The target is a DUF3892 domain-containing protein from Actinomycetes.

Target sequence: MAIEITHVRFGGTIKTEDEIVRYRWKNTGTGTTGESDKPTLVAWVESNPGAAVVGSGTNRVQVGVVDPVRGRKYLRTYADGKWTNNLVNLPTF

Starting nanobody, numbered sequentially along the chain rather than by an antibody scheme: QVQLVESGGGSVQAGGSLRLSCAASGSTFSELYVGWYRQAPGKQRELVAAINDFDFPYYADFVKGRFTISRDNAKNTVYLQMNSLKPEDTAVYYCKALVLGDGSSLSVVTYWGQGTQVTVSS

Every structure and every judgment of binding here comes from computation, and none from experiment.

## Design 1: position 58

The first substitution is tyrosine 58 to arginine, in the binder's CDR2, where the tyrosine ring rests against the target's Pro49. The design underperforms the starting sequence in silico, so that sequence remains the template, the design on which the next substitution is made.

Arg58 still reaches Pro49 and adds a hydrogen bond to the target's Tyr78. Aromatic rings stack well on proline, and an exposed hydrogen bond from a flexible side chain probably does not repay the loss of that fit.

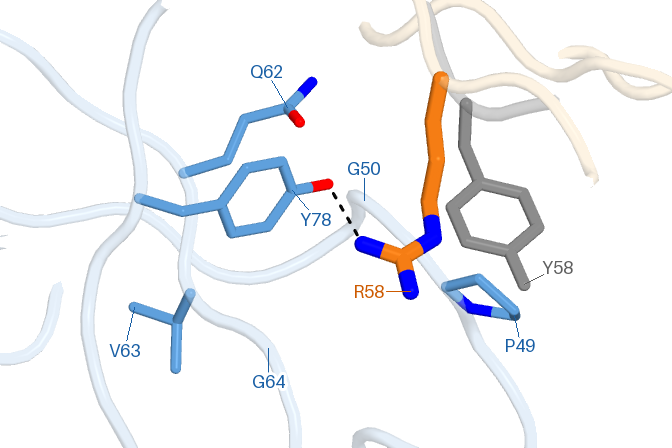
Tyrosine 58 to arginine near the target's Pro49 and Tyr78, with the old side chain in gray, the new one in orange and target residues in blue. These views use one predicted model apiece and draw its polar contacts as dashes; some don't hold up in repeat predictions, and the text doesn't count them.

## Design 2: position 106

In CDR3, the substitution is leucine 106 to valine. The leucine sits in a hydrophobic patch formed by the target's Ile3, Trp25, Leu41 and Trp44, and makes a backbone hydrogen bond with Trp44. The change is computed to be unfavorable and is dropped.

Val106 keeps the hydrogen bond and both tryptophans but loses Ile3 and Leu41. One carbon shorter and branched nearer the backbone, valine apparently cannot fill the patch as deeply.

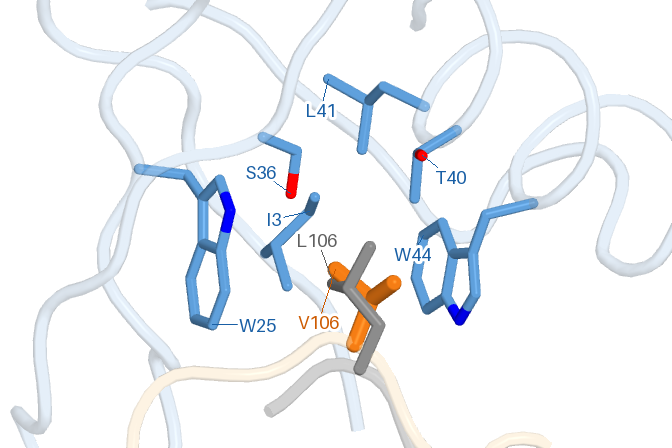
Leucine 106 to valine among the target's Ile3, Trp25, Leu41 and Trp44.

## Design 3: position 103

This design changes glycine 103 to proline, at a point where CDR3 only grazes the target's Thr32. In silico it performs about as well as the template, which stays in place.

The proline ring makes fuller contact with Thr32. The loop seems to tolerate a more restricted backbone here, but the added contact brings no predicted benefit.

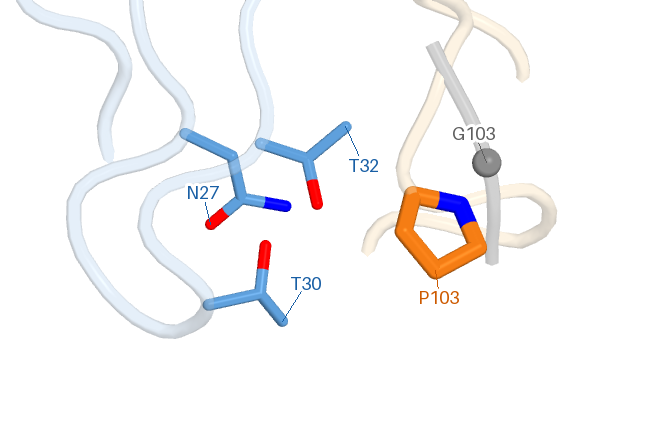
Glycine 103 to proline beside the target's Asn27, Thr30 and Thr32.

## Design 4: positions 33 and 106

Two substitutions come together: tyrosine 33 to arginine in CDR1, and leucine 106 to valine again. The binder's Tyr33 lies against the target's Met1, Asn48, Pro49 and Ala51 and hydrogen-bonds to the Pro49 backbone, while Leu106 fills the hydrophobic patch. The pair underperforms by a wide margin in silico, and neither is kept.

The prediction cannot place this binder on the target with confidence, so there are no new contacts to interpret. Valine 106 alone was less damaging, which suggests that arginine 33 adds substantial harm, at least in its company. A flexible, charged chain is plausibly a poor stand-in for a ring surrounded by mostly nonpolar groups.

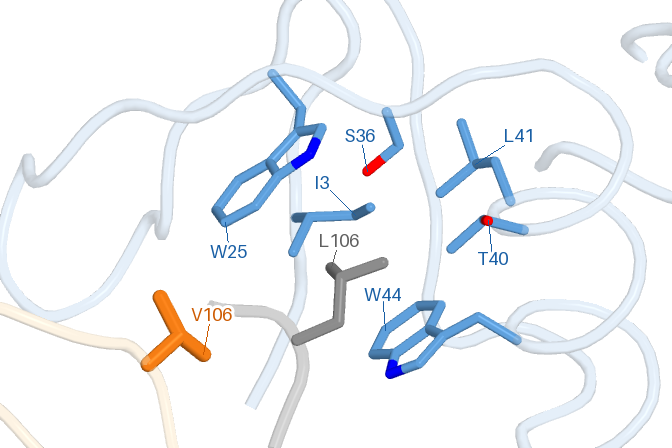
Leucine 106 to valine near the target's Ile3, Trp25, Leu41 and Trp44, with the variant laid onto the earlier design's pose.

## Design 5: position 31

Next comes glutamate 31 to proline, in CDR1. The glutamate engages the target's Met1 through a hydrogen bond between the two backbones. The substitution is computed to be neutral and is not carried forward.

Pro31 preserves that bond, which may explain why the side chain matters little. Elsewhere, the binder's Asp53 gains a hydrogen bond to the target's Thr28 and its Leu98 meets the target's Asn48, without any clear net effect.

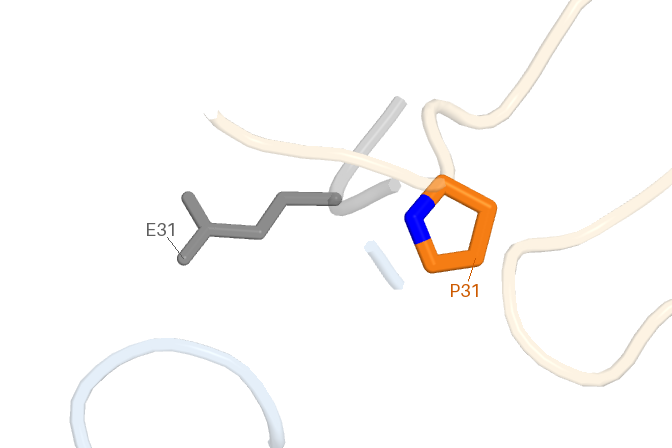
Glutamate 31 to proline, with the old binder laid onto the new pose and no target residue close enough to be drawn.

## Design 6: position 104

The substitution here is serine 104 to glycine. This CDR3 serine skims the target's Trp25, Thr32, Thr33 and Gly34. The design comes out level with the template in silico, and serine stays.

Gly104 has the same faint contacts, so the serine hydroxyl appears to contribute little.

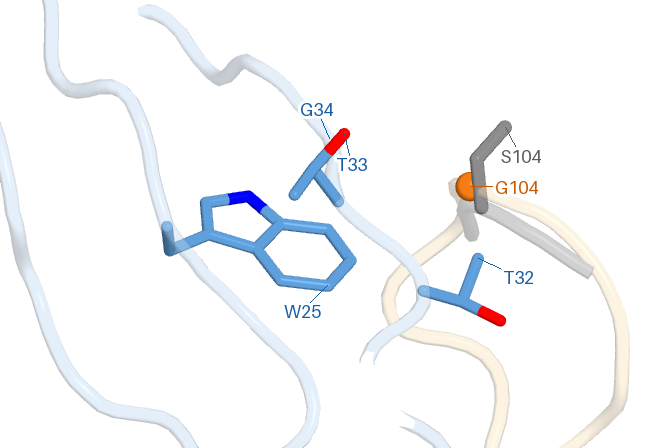
Serine 104 to glycine alongside the target's Trp25, Thr32, Thr33 and Gly34.

## Design 7: position 56

Back in CDR2, the design changes phenylalanine 56 to leucine. The ring spreads over the target's Val53, Arg60, Val61 and Gln62. This design outperforms the template in silico and takes its place.

Leu56 gives up Val53 and Val61, keeps Arg60 and Gln62, and gains a backbone hydrogen bond to Gln62, a strand residue already bonded to the backbone of the binder's Pro57. The smaller side chain may let CDR2 settle more closely against that strand, a fit that seems to be worth more than the ring's broader coverage.

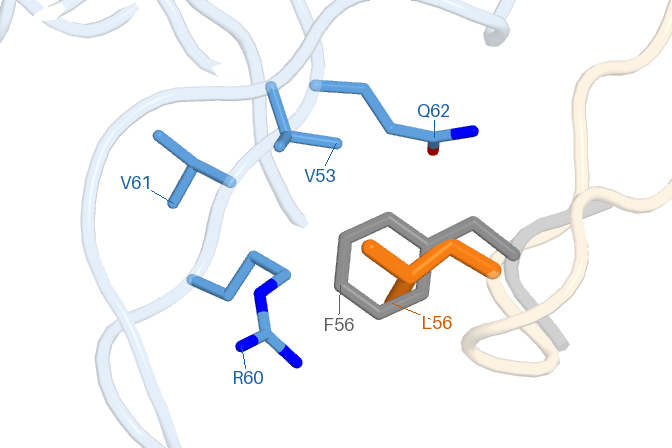
Phenylalanine 56 to leucine against the target's Val53, Arg60, Val61 and Gln62.

## Design 8: positions 54 and 105

With Leu56 now in the template, this design combines phenylalanine 54 to isoleucine in CDR2 with serine 105 to glycine in CDR3. Phe54 contacts the target's Ala2, Thr28 and Arg60, whereas Ser105 merely brushes the target's Trp25. Together the substitutions are computed to be unfavorable, and both are discarded.

Ile54 touches the target's Val53 and Arg60 but no longer reaches Ala2 or Thr28. Gly105 stays marginal. Losing the ring's span across these target loops is a plausible cause, although a more flexible CDR3 could also contribute, and neither substitution is tested alone.

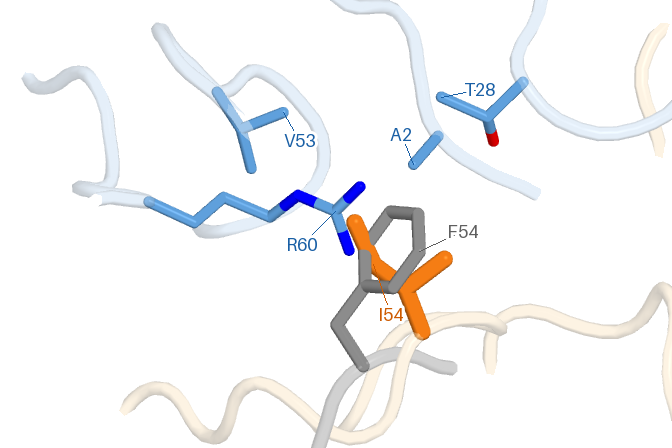
Phenylalanine 54 to isoleucine among the target's Ala2, Thr28, Val53 and Arg60.

## Design 9: position 53

The binder's CDR2 receives aspartate 53 to serine. In the template, the aspartate leans on the target's Met1 and hydrogen-bonds to its backbone. The computed effect is favorable, and serine joins Leu56 in the new template.

Ser53 makes the same contacts, so these do not explain the gain. One possibility is that a small neutral hydroxyl supplies the hydrogen bond at a lower cost of shedding water than a carboxylate pays.

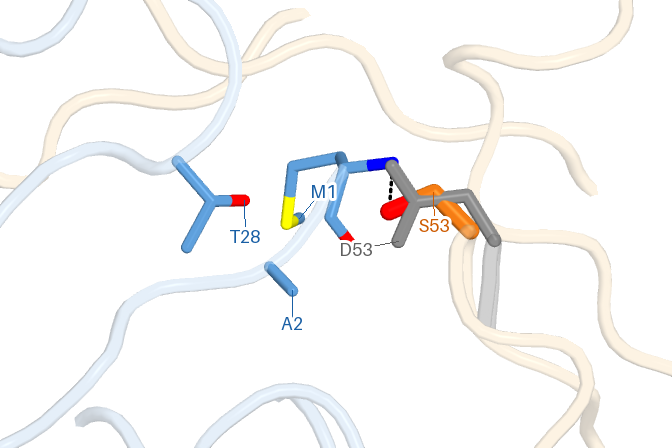
Aspartate 53 to serine next to the target's Met1, Ala2 and Thr28.

## Design 10: position 104

This design tries serine 104 to valine. The serine now lies lightly against the target's Trp25, Thr32 and Thr33. In silico the design neither outperforms nor underperforms the template, and it is set aside.

Val104 only grazes Trp25 and Thr32. Its methyl groups seem to find no pocket to fill.

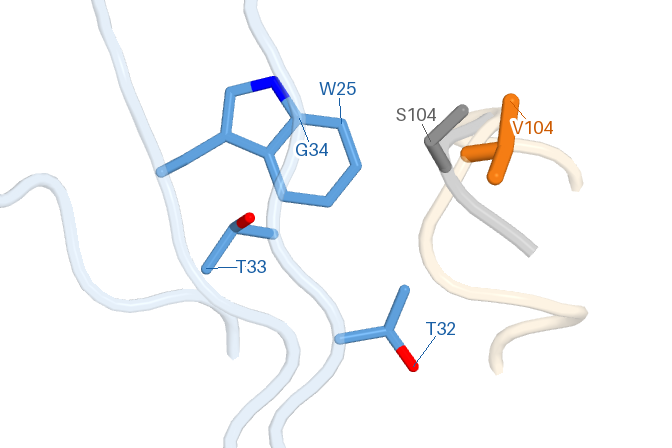
Serine 104 to valine near the target's Trp25, Thr32, Thr33 and Gly34.

## Design 11: position 104

A longer side chain follows with serine 104 to leucine, replacing the same serine at the edge of the target's Trp25, Thr32 and Thr33. The computed result is essentially unchanged, so the template holds.

Leu104 keeps just a faint contact with the target's Thr32, and in CDR1 the binder's Leu32 picks up a backbone-to-backbone hydrogen bond with the target's Met1. Since glycine, valine and leucine all match serine, position 104 probably lies outside the working part of the interface.

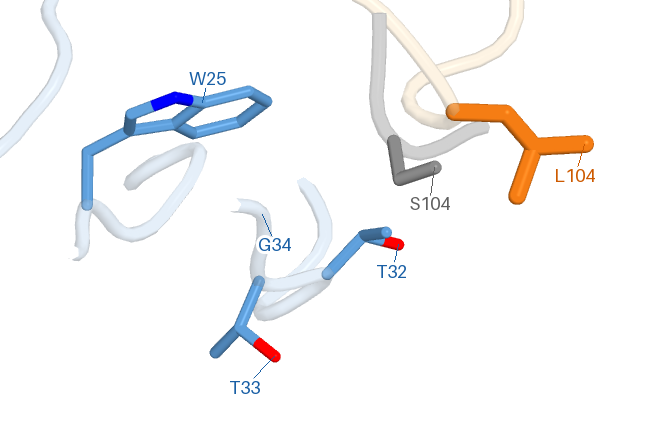
Serine 104 to leucine near the target's Trp25, Thr32, Thr33 and Gly34.

## Design 12: position 52

In CDR2, the substitution is asparagine 52 to alanine. The asparagine hydrogen-bonds to the backbone of the target's Gly50. The change is computed to be strongly unfavorable, and asparagine is retained.

Ala52 cannot make that bond and is left in slight contact with the target's Met1 and Gly50. The backbone hydrogen bond from the binder's Leu56 to the target's Gln62 also disappears. Asn52 therefore seems both to grip the target and to position the rest of CDR2.

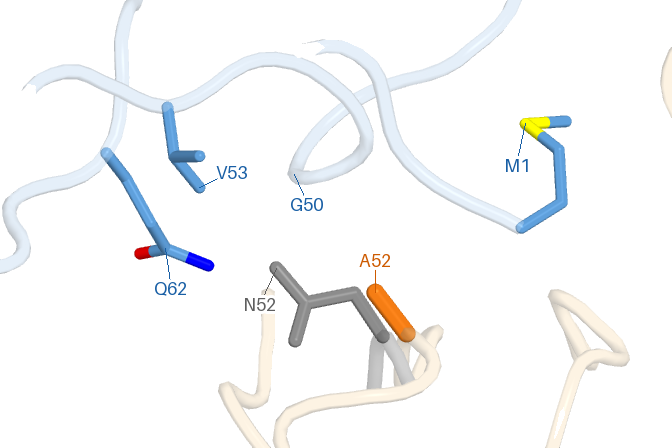
Asparagine 52 to alanine among the target's Met1, Gly50, Val53 and Gln62.

## Design 13: positions 98 and 101

CDR3 takes two substitutions, leucine 98 to serine and glycine 101 to glutamate. Leu98 rests on the target's Met1, and Gly101 is only just in contact with the target's Asn27. In silico this design outperforms the template, so both are carried forward alongside Ser53 and Leu56.

Ser98 still meets Met1 and Glu101 remains marginal at Asn27, leaving the gain unexplained by the contacts. Less crowding around Met1 or a better-ordered loop might account for it, but neither substitution can be credited individually.

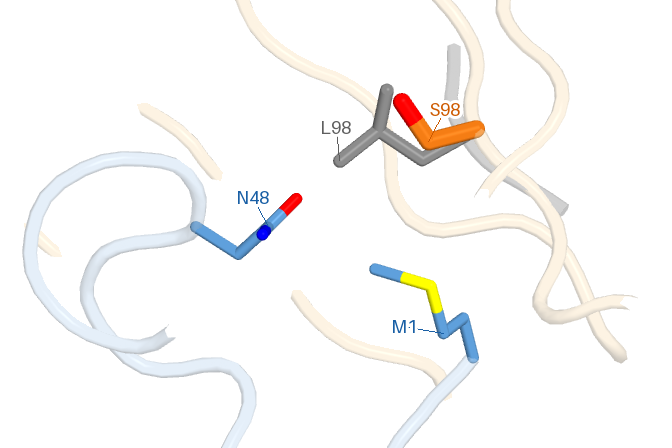
Leucine 98 to serine beside the target's Met1 and Asn48.

## Design 14: positions 33 and 99

This design pairs tyrosine 33 to valine in CDR1 with valine 99 to phenylalanine in CDR3. Tyr33 still spans the target's Met1, Asn48, Pro49 and Ala51 and bonds to the Pro49 backbone, while Val99 has only a glancing contact with Met1. The design badly underperforms in silico, and the template is unchanged.

Val33 reaches only Gly50 and Ala51, without the hydrogen bond, and Phe99 finds no consistent partner. The binder's Ser53, Ser98 and Val108 all lose their close contact with Met1. New contacts form from its Leu56 to the target's Val61, from Tyr58 to the target's Tyr78, and from Lys96 to the backbone of the target's Ser47, but they do not compensate.

The binder appears to shift away from Met1. Loss of the tyrosine would fit both this result and design 4, though Phe99 may share the responsibility.

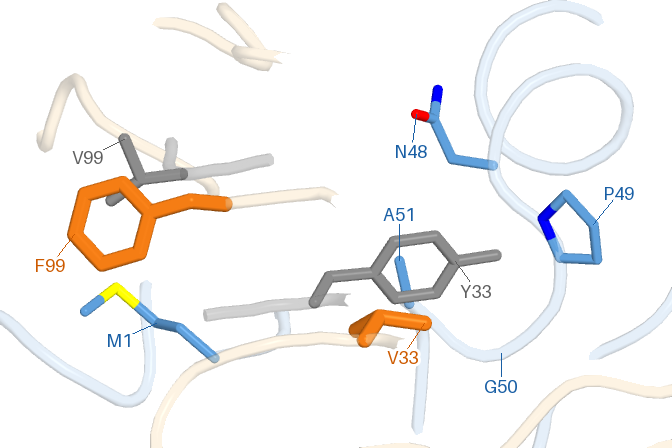
Tyrosine 33 to valine and valine 99 to phenylalanine, with the target's Met1, Asn48, Pro49, Gly50 and Ala51.

## Design 15: position 52

The substitution asparagine 52 to threonine puts a hydroxyl in place of the amide that bonds to the backbone of the target's Gly50. It is computed to be unfavorable and is not adopted.

Thr52 sits loosely near the target's Met1, Gly50, Ala51 and Gln62 and forms no hydrogen bond. The binder's Ser53 also loses its close contact with Met1, and Phe54 loses the target's Val53. The penalty is milder than with alanine, but both results suggest that the position needs asparagine's reach and geometry, and that polarity alone is insufficient.

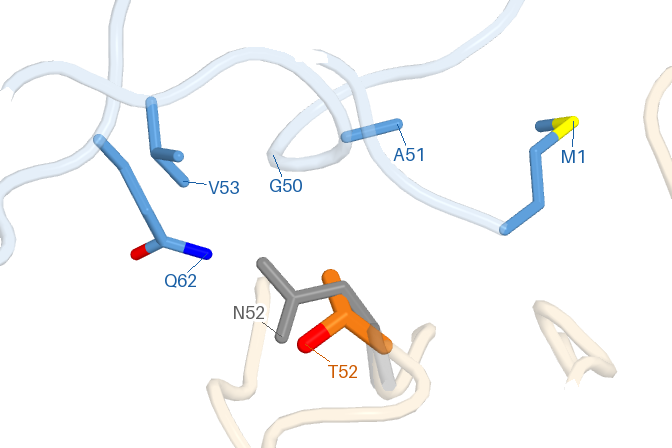
Asparagine 52 to threonine among the target's Met1, Gly50, Ala51, Val53 and Gln62.

## Design 16: position 100

In CDR3, the design changes leucine 100 to tyrosine. The leucine nestles among the target's Met1, Asn27 and Trp44. Tyrosine underperforms it in silico, so leucine stays.

Tyr100 keeps Met1 and Asn27, adds the target's Ala2 and Ile3, and hydrogen-bonds to the Ala2 backbone. However, it leaves Trp44, as does the binder's Val108. Hydrophobic cover over that tryptophan is likely worth more than the new contacts at the target's N-terminus.

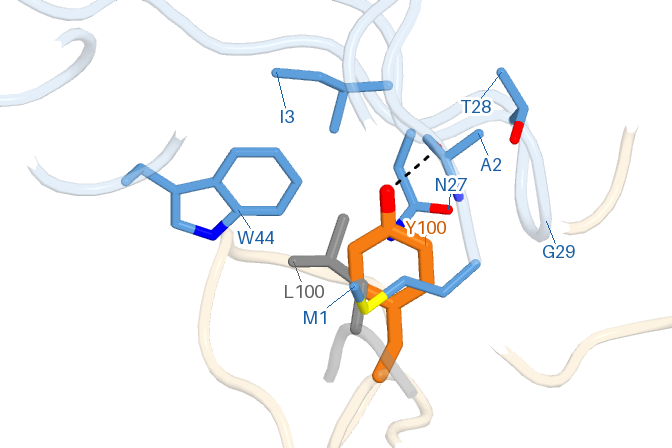
Leucine 100 to tyrosine among the target's Met1, Ala2, Ile3, Asn27 and Trp44.

## What the predictions favor

The best overall is design 13, which carries aspartate 53 to serine, phenylalanine 56 to leucine, leucine 98 to serine and glycine 101 to glutamate. It far outperforms the starting nanobody in silico, and its interface is predicted with confidence.

Final sequence: QVQLVESGGGSVQAGGSLRLSCAASGSTFSELYVGWYRQAPGKQRELVAAINSFDLPYYADFVKGRFTISRDNAKNTVYLQMNSLKPEDTAVYYCKASVLEDGSSLSVVTYWGQGTQVTVSS

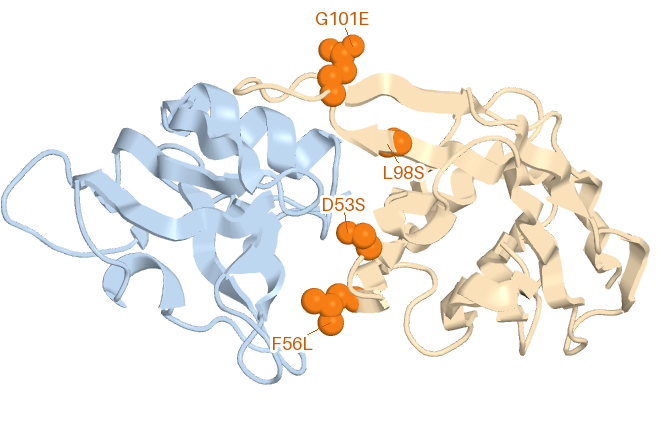
The whole final complex, with the target in pale blue, the binder in pale orange and the side chains that differ from the start as orange spheres.

The predictions favor a binder that surrounds the target's Met1, grips the loop from Asn48 to Ala51, and covers the hydrophobic patch around Trp44. For that loop, they favor the binder's Tyr33 and Asn52, which hydrogen-bond to its backbone, and an aromatic ring at 58 against Pro49. For the patch, they favor leucines at binder positions 100 and 106, with Val108 alongside. Valine seems too short at 106, and tyrosine at 100 loses Trp44.

In CDR2, small, neutral serine is preferred to aspartate at 53, and leucine to phenylalanine at 56, where the backbone can then bond to the target's Gln62. Phe54 is worth keeping, though the evidence comes from a paired substitution. Ser98 and Glu101 are likewise supported only as a pair. Binder positions 31, 103 and 104 tolerate the substitutions tried but offer no predicted gain.

The changes to avoid are those that remove the hydrogen bonds to the backbone of the target's Pro49 and Gly50, pull the binder off Met1, or thin the hydrophobic contact around Trp44, even when they add contacts elsewhere.